The target was a DUF7716 domain-containing protein from Pseudomonas.

Target sequence: MKYNKTIKLADLIDFLKTQKKTLTYCVYGKGSSDKATLETDCVIDEYSEITDDDEEIFPENITQNNLEFWFTDELLEDVTFNVLKQKKSATNEEILKAIKHYNERDSFMDL

Starting nanobody, numbered sequentially rather than by an antibody scheme: DVQLVESGGGLVQPGGSLRLSCAASGFTFSLRGMGWFRQAPGKEREFIGGIGWRGGFTYYAVSVKGRFTISRDNSKNTLYLQMNSLRPEDTAVYYCAASRGRRRPEYFEPAYWGQGTLVTVSS

Structure prediction before any mutation:
Amino acid sequence: MKYNKTIKLADLIDFLKTQKKTLTYCVYGKGSSDKATLETDCVIDEYSEITDDDEEIFPENITQNNLEFWFTDELLEDVTFNVLKQKKSATNEEILKAIKHYNERDSFMDL
Amino acid sequence: DVQLVESGGGLVQPGGSLRLSCAASGFTFSLRGMGWFRQAPGKEREFIGGIGWRGGFTYYAVSVKGRFTISRDNSKNTLYLQMNSLRPEDTAVYYCAASRGRRRPEYFEPAYWGQGTLVTVSS
Repeated sequence: MKYNKTIKLADLIDFLKTQKKTLTYCVYGKGSSDKATLETDCVIDEYSEITDDDEEIFPENITQNNLEFWFTDELLEDVTFNVLKQKKSATNEEILKAIKHYNERDSFMDL
Repeated sequence: DVQLVESGGGLVQPGGSLRLSCAASGFTFSLRGMGWFRQAPGKEREFIGGIGWRGGFTYYAVSVKGRFTISRDNSKNTLYLQMNSLRPEDTAVYYCAASRGRRRPEYFEPAYWGQGTLVTVSS
């Protein structure tokens, strides 16, 4: 997994299911994450930095391509782990639904 | 004017419990990861745990895992540390710290530090 790379959200979820540690990252995409599907493109990049004036500075490629912040790696990893503990055979759709649930509700989804 | 103000420290017997609070002001608390550090006399400052900007994604040093719980209330701009089963080796000044971003502060130098609150665990 590399910064500034476009992948399908399904492929990101396939990677998350391996539970392998990689780099520290955020996921970005066009428009709202609540409309994303498994076939939607997303971009992996660095965390934003927050200045002393509370201005959030996103990676240059994200800003230049008008991408929106979607998820942190921490959210994705914890939600995926939680889902797989509930259902070892969880599908990518079930994991995506749980990610969106957590992103909206600040709580894990019961399957 | 950024402030992180710890409270709740004090003297407690081994096996006891304390709850620390860290009141934040002067920055957007809900955008930042937060953490607790401690420094015993004559030792280096030690990271003991952190929490992500939304209140999940907690991490704990092995020395405190299972005994300490970090939480936050973004509506009150407050970070908490619940310390249970305290031991003499937990004696230290405890510091609240704010990350430079949304991720909890593990190995990164925090943007802001509190003044510290002393916890003494003594038989």

All structures and effects on binding described here were computed predictions, not measurements.

The first design carried R102Y in the binder's CDR3 and was predicted to bind far more weakly than the starting nanobody. Arg102 had rested against the target's Tyr47 and Phe69 while forming a salt bridge with its Glu56. With tyrosine, the complex could not be modelled reliably. A ring might suit those aromatic neighbours, but it probably could not make up for the lost charge.

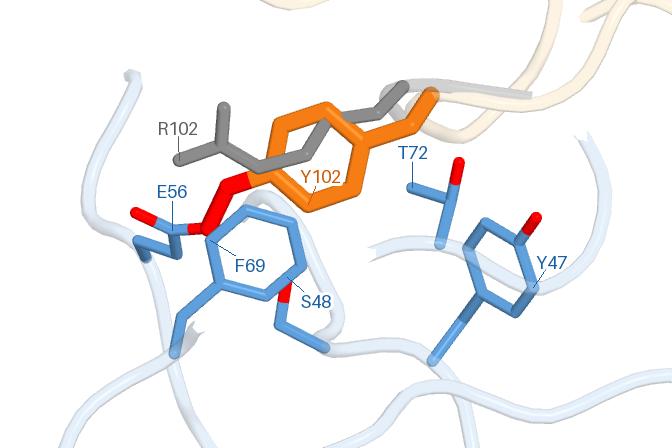
R102Y, with the old side chain in gray, the new one in orange, and target residues including Tyr47, Glu56 and Phe69 in blue. Here and below, any dashes link polar atoms that lie close in one sampled model; some don't hold up in repeat predictions, and the text doesn't count them.

F57L, in CDR2, was predicted to strengthen binding. Phe57 had lain against the target's Glu74, Leu75, Asp78 and Tyr102. Leucine kept all but Glu74, and the backbones of binder Leu57 and Gly55 formed hydrogen bonds to target Tyr102. Binder Trp53 and Arg102 also gained contacts with target Thr72, suggesting that the smaller side chain let the loops settle more closely. The mutation was carried forward.

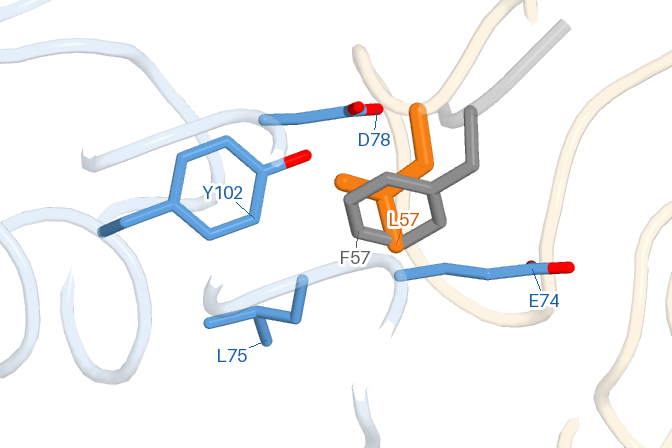
F57L beside target Glu74, Leu75, Asp78 and Tyr102.

With W53Y in CDR2, predicted binding was essentially unchanged from the best design so far. Tyrosine covered the target's Phe69 and Thr72 as tryptophan had, but lacked its hydrogen bond to Thr72. That bond therefore seemed dispensable. Trp53 stayed in place.

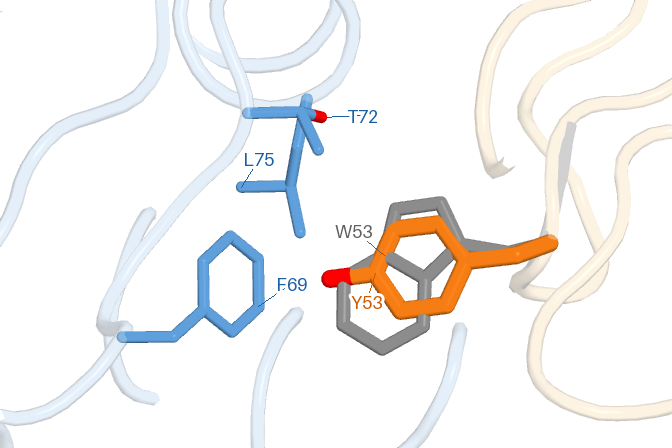
W53Y beside target Phe69, Thr72 and Leu75.

The L57K design underperformed in silico. Lysine touched the target's Asp78 and bonded to it through the backbone, but formed no salt bridge and gave up leucine's packing against target Leu75 and Tyr102. Hydrophobic contact appeared to be worth more here than a positive charge.

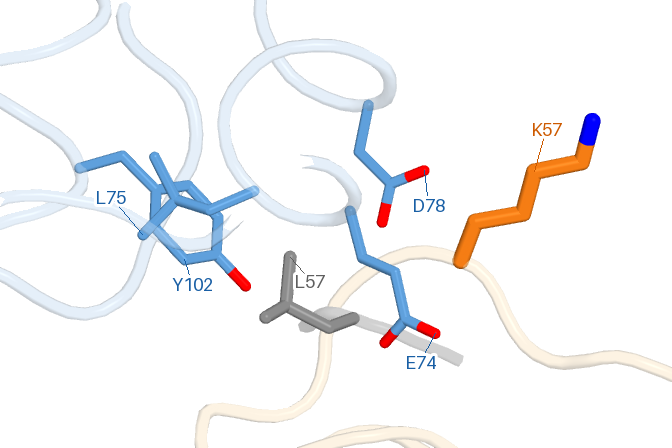
L57K with target Glu74, Leu75, Asp78 and Tyr102.

R102D was predicted to diminish binding sharply. In the best design so far, Arg102 lay against target Tyr47, Phe69 and Thr72, hydrogen-bonded to Ser48 and paired with Glu56. The variant gave no dependable binding geometry. Aspartate was presumably too short to span this site, and its charge would be expected to repel Glu56.

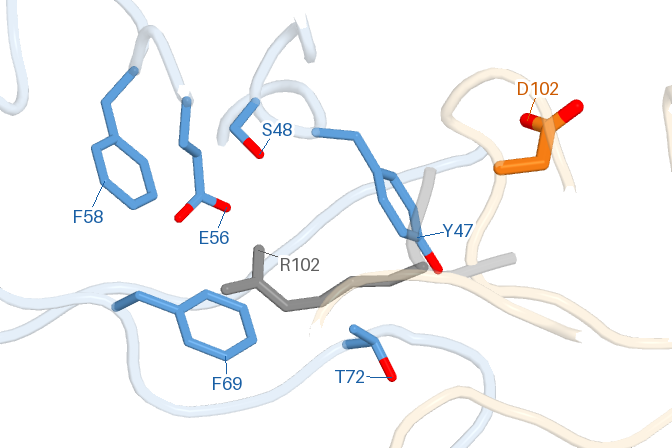
R102D laid onto the earlier design's pose, near target Tyr47, Ser48, Glu56 and Phe69.

Predicted binding was greatly reduced by G56L in CDR2. Gly56 had only grazed the target's Tyr102 and Phe108, and the variant could not be placed with confidence, so contacts did not explain the loss. The loop may have needed glycine's small size or its freedom to adopt unusual backbone angles.

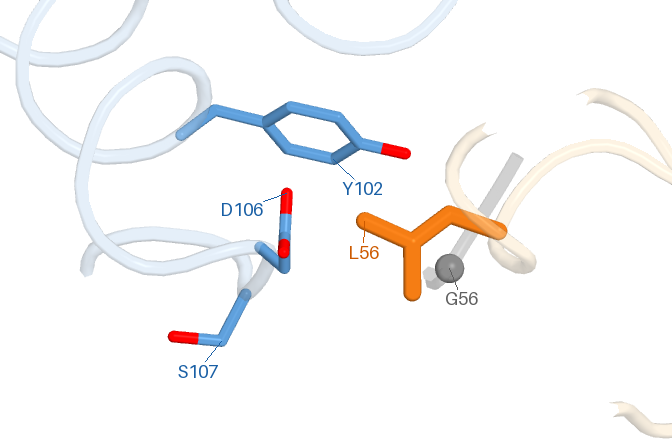
G56L near target Tyr102, Asp106 and Ser107.

The design with T58K, also in CDR2, was predicted to bind much more weakly. Thr58 had made only marginal contact with target Asp78, and no reliable complex emerged with lysine. The cause was unclear, although the β-branched threonine may have supported the local backbone shape.

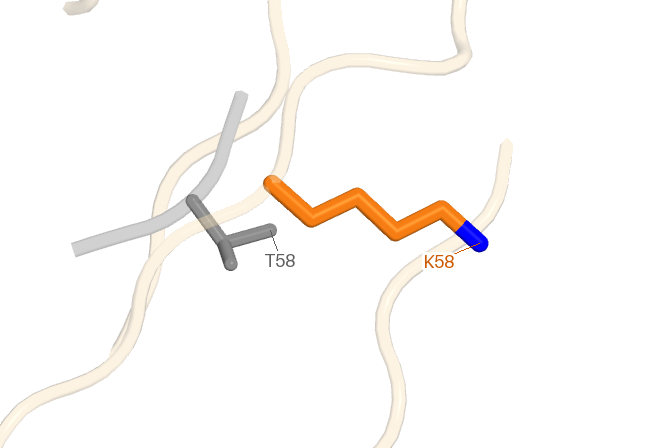
T58K, with no target residue close enough to be drawn.

W53F was predicted to weaken binding. Phenylalanine still met the target's Phe69 and Thr72, without tryptophan's hydrogen bond to Thr72. Tyrosine had lost the same bond at no apparent cost, so the contacts alone did not account for the difference. The position may have preferred an aromatic side chain that was larger or more polar than phenylalanine.

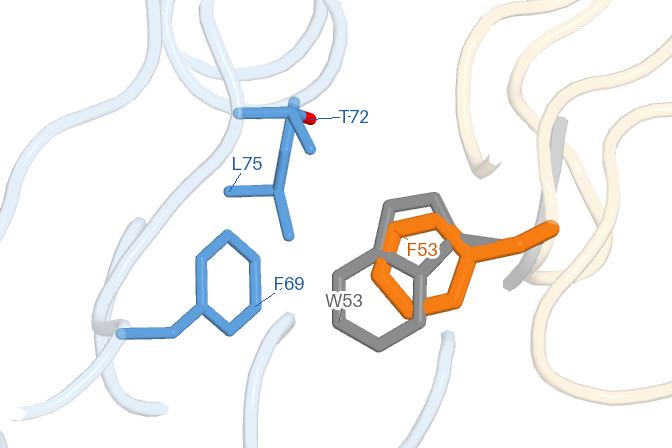
W53F beside target Phe69, Thr72 and Leu75.

R32I/R102F, spanning CDR1 and CDR3, underperformed by a wide margin in silico. Arg32 had leaned on target Ile50 and paired with Asp54, while Arg102 had paired with target Glu56. With both replaced by hydrophobic residues, the binding mode became uncertain. Lost charge complementarity was a plausible cause, but the share of each mutation could not be separated.

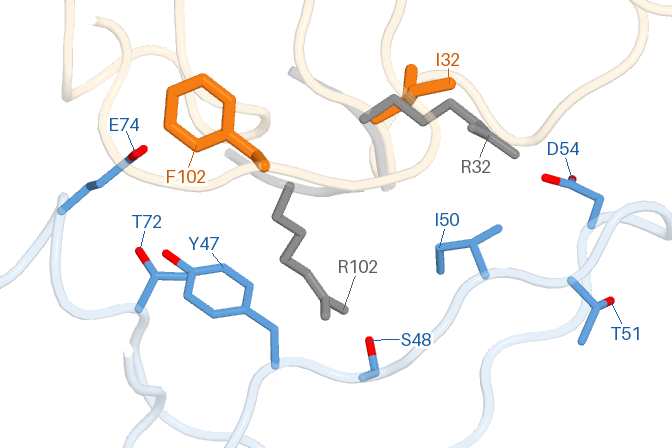
R32I/R102F laid onto the earlier design's pose, near target Tyr47, Ile50, Asp54 and Thr72.

R32A reduced predicted binding. Alanine kept neither the contact with target Ile50 nor the salt bridge to Asp54, and binder Trp53 lost its hold on target Thr72. Binder Arg100 picked up target Ile50 and a salt bridge to Asp52, but this apparently did not replace the long, charged side chain at position 32.

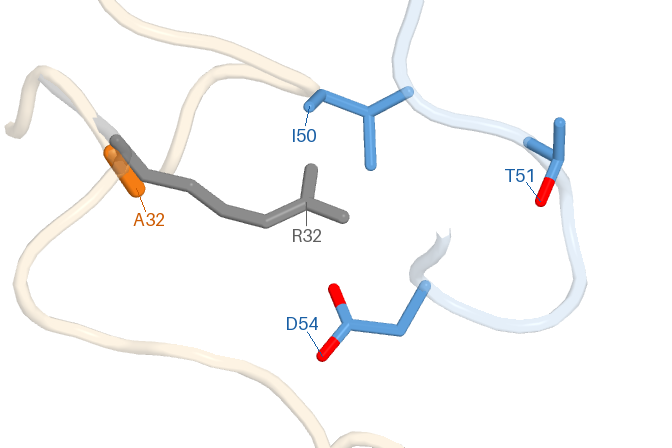
R32A near target Ile50, Thr51 and Asp54.

The L57V design was predicted to bind more weakly. Valine retained the contact with target Asp78 and the backbone hydrogen bond to Tyr102, but no longer packed against Leu75 or Tyr102. Binder Trp53 also lost its hydrogen bond to target Thr72, and binder Arg104 its salt bridge to Asp78. Since phenylalanine had also done less well than leucine, size and shape seemed to matter alongside hydrophobicity.

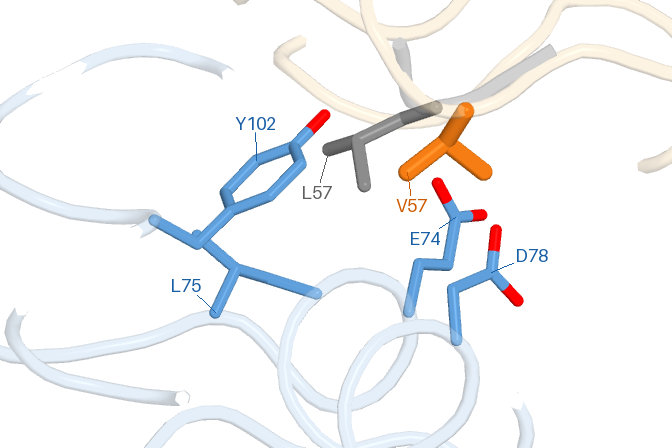
L57V with target Glu74, Leu75, Asp78 and Tyr102.

R100W/R102M, in CDR3, was predicted to weaken binding severely. Arg100 had only brushed target Ile50, whereas Arg102 had been closely engaged around target Tyr47, Glu56 and Phe69. No trustworthy arrangement was found for the variant. The result matched the other losses of Arg102, though the bulky tryptophan could also have contributed.

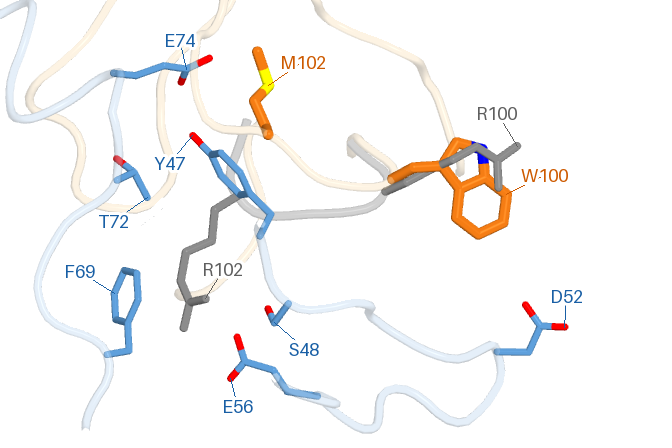
R100W/R102M laid onto the earlier design's pose, near target Tyr47, Asp52, Glu56 and Phe69.

With T58M, predicted binding was reduced. Threonine's faint contact with target Asp78 gave way to no lasting contact at all, and binder Trp53 and Arg102 both lost touch with target Thr72. As with lysine, the long side chain may have acted indirectly, by changing how CDR2 sat.

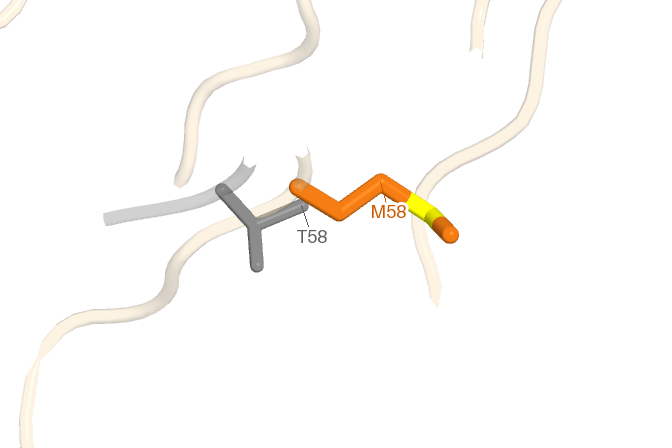
T58M, with no target residue near enough to be shown.

W53Y/G101S was predicted to boost binding. Tyr53 preserved the packing against target Phe69 and Thr72. In CDR3, Gly101 had skimmed target Ile50, and serine lightly touched Tyr47 and Ser48 as well. Binder Arg100 gained a backbone-to-backbone hydrogen bond with Ile50, and binder Arg32 bonded to the backbone of target Thr51, although binder Arg103 lost its salt bridge to target Glu74. Because W53Y alone had been neutral, the gain probably came from serine steadying the loop, by itself or together with the tyrosine. Both mutations joined F57L in the best design so far.

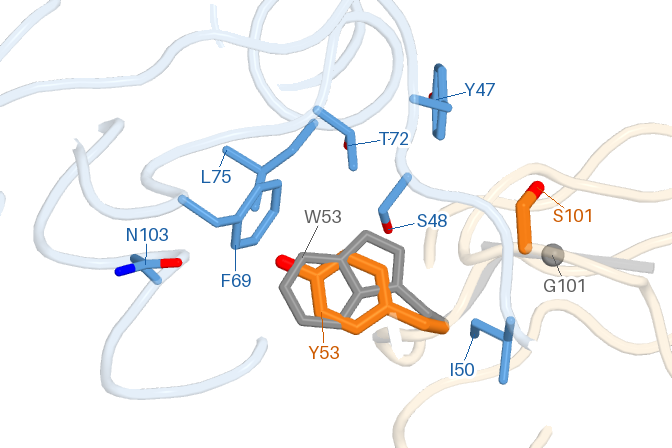
W53Y/G101S among target Tyr47, Ser48, Ile50, Phe69 and Thr72.

Adding F108N in CDR3 gave a design predicted to bind more tightly. Neither side chain made a steady contact with the target, so the effect was presumably indirect, perhaps through loop conformation. In CDR1, Thr28 gained packing against target Asp54, and Leu31 against target Ile50 and Glu56. Meanwhile, binder Leu57 stopped packing against target Tyr102, and binder Arg104 lost its packing and backbone hydrogen bond with target Glu74. The mutation was kept.

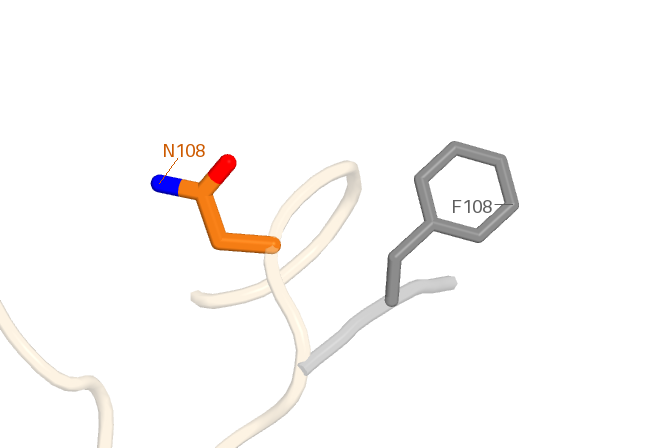
F108N, with the old binder laid onto the new pose and no target residue close enough to be drawn.

G52N, in CDR2, was predicted to diminish binding. Glycine had scarcely reached target Glu74, whereas asparagine hydrogen-bonded to it. Binder Arg54 also gained contact with target Leu75, while binder Thr28 lost its packing against target Asp54. These changes did not clearly explain the result; the new bond may not have repaid the cost of burying polar groups or crowding the loop.

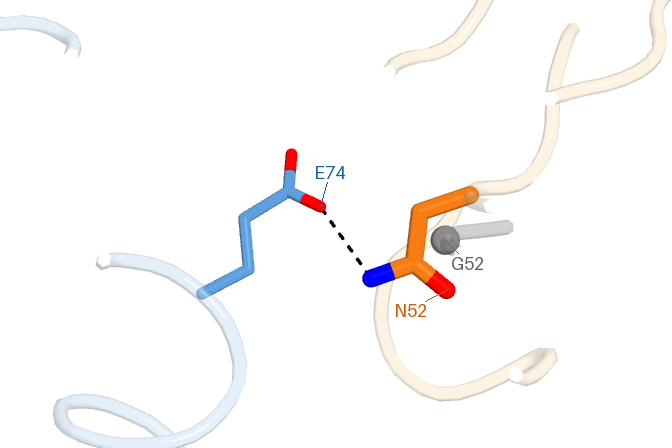
G52N beside target Glu74.

The best design overall carried W53Y/F57L/G101S/F108N. It far outperformed the starting nanobody in silico, and its interface was modelled with confidence.

Final sequence: DVQLVESGGGLVQPGGSLRLSCAASGFTFSLRGMGWFRQAPGKEREFIGGIGYRGGLTYYAVSVKGRFTISRDNSKNTLYLQMNSLRPEDTAVYYCAASRSRRRPEYNEPAYWGQGTLVTVSS

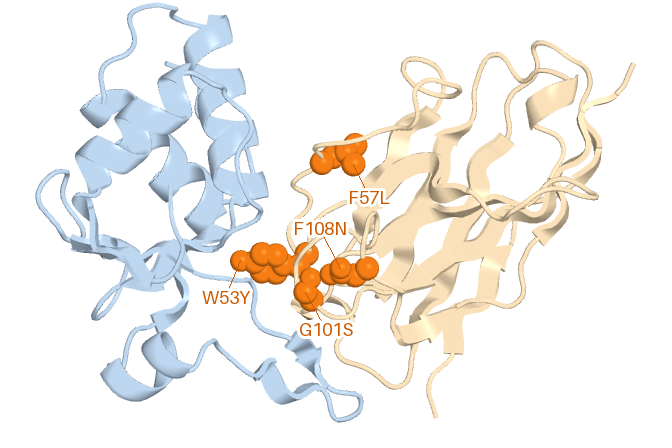
The final complex, with the target in pale blue, the binder in pale orange and the side chains that differ from the start as orange spheres.

The predictions favored a binder that met this acidic surface with arginines, which can combine charge pairing with packing. Binder Arg102 appeared the least replaceable of those tested, pairing with target Glu56 while lying against Tyr47, Phe69 and Thr72. Binder Arg32 paired with target Asp54, Arg54 with target Asp106, and Arg103 and Arg104 with target Glu74, although the latter three arginines were never varied. Binder Thr28, Leu31 and the backbone of Arg100 helped hold the target's stretch from Ile50 to Glu56.

Around these anchors, the predictions preferred tyrosine or tryptophan at binder position 53, asparagine over phenylalanine at 108, and probably serine at 101. Leucine was favored at 57, even though its only steady contact in the final complex was a backbone hydrogen bond to target Asp78. They disfavored removing the arginine at 32 or 102, placing phenylalanine at 53, enlarging the binder's Gly52 or Gly56, and exchanging its Thr58 for a long side chain.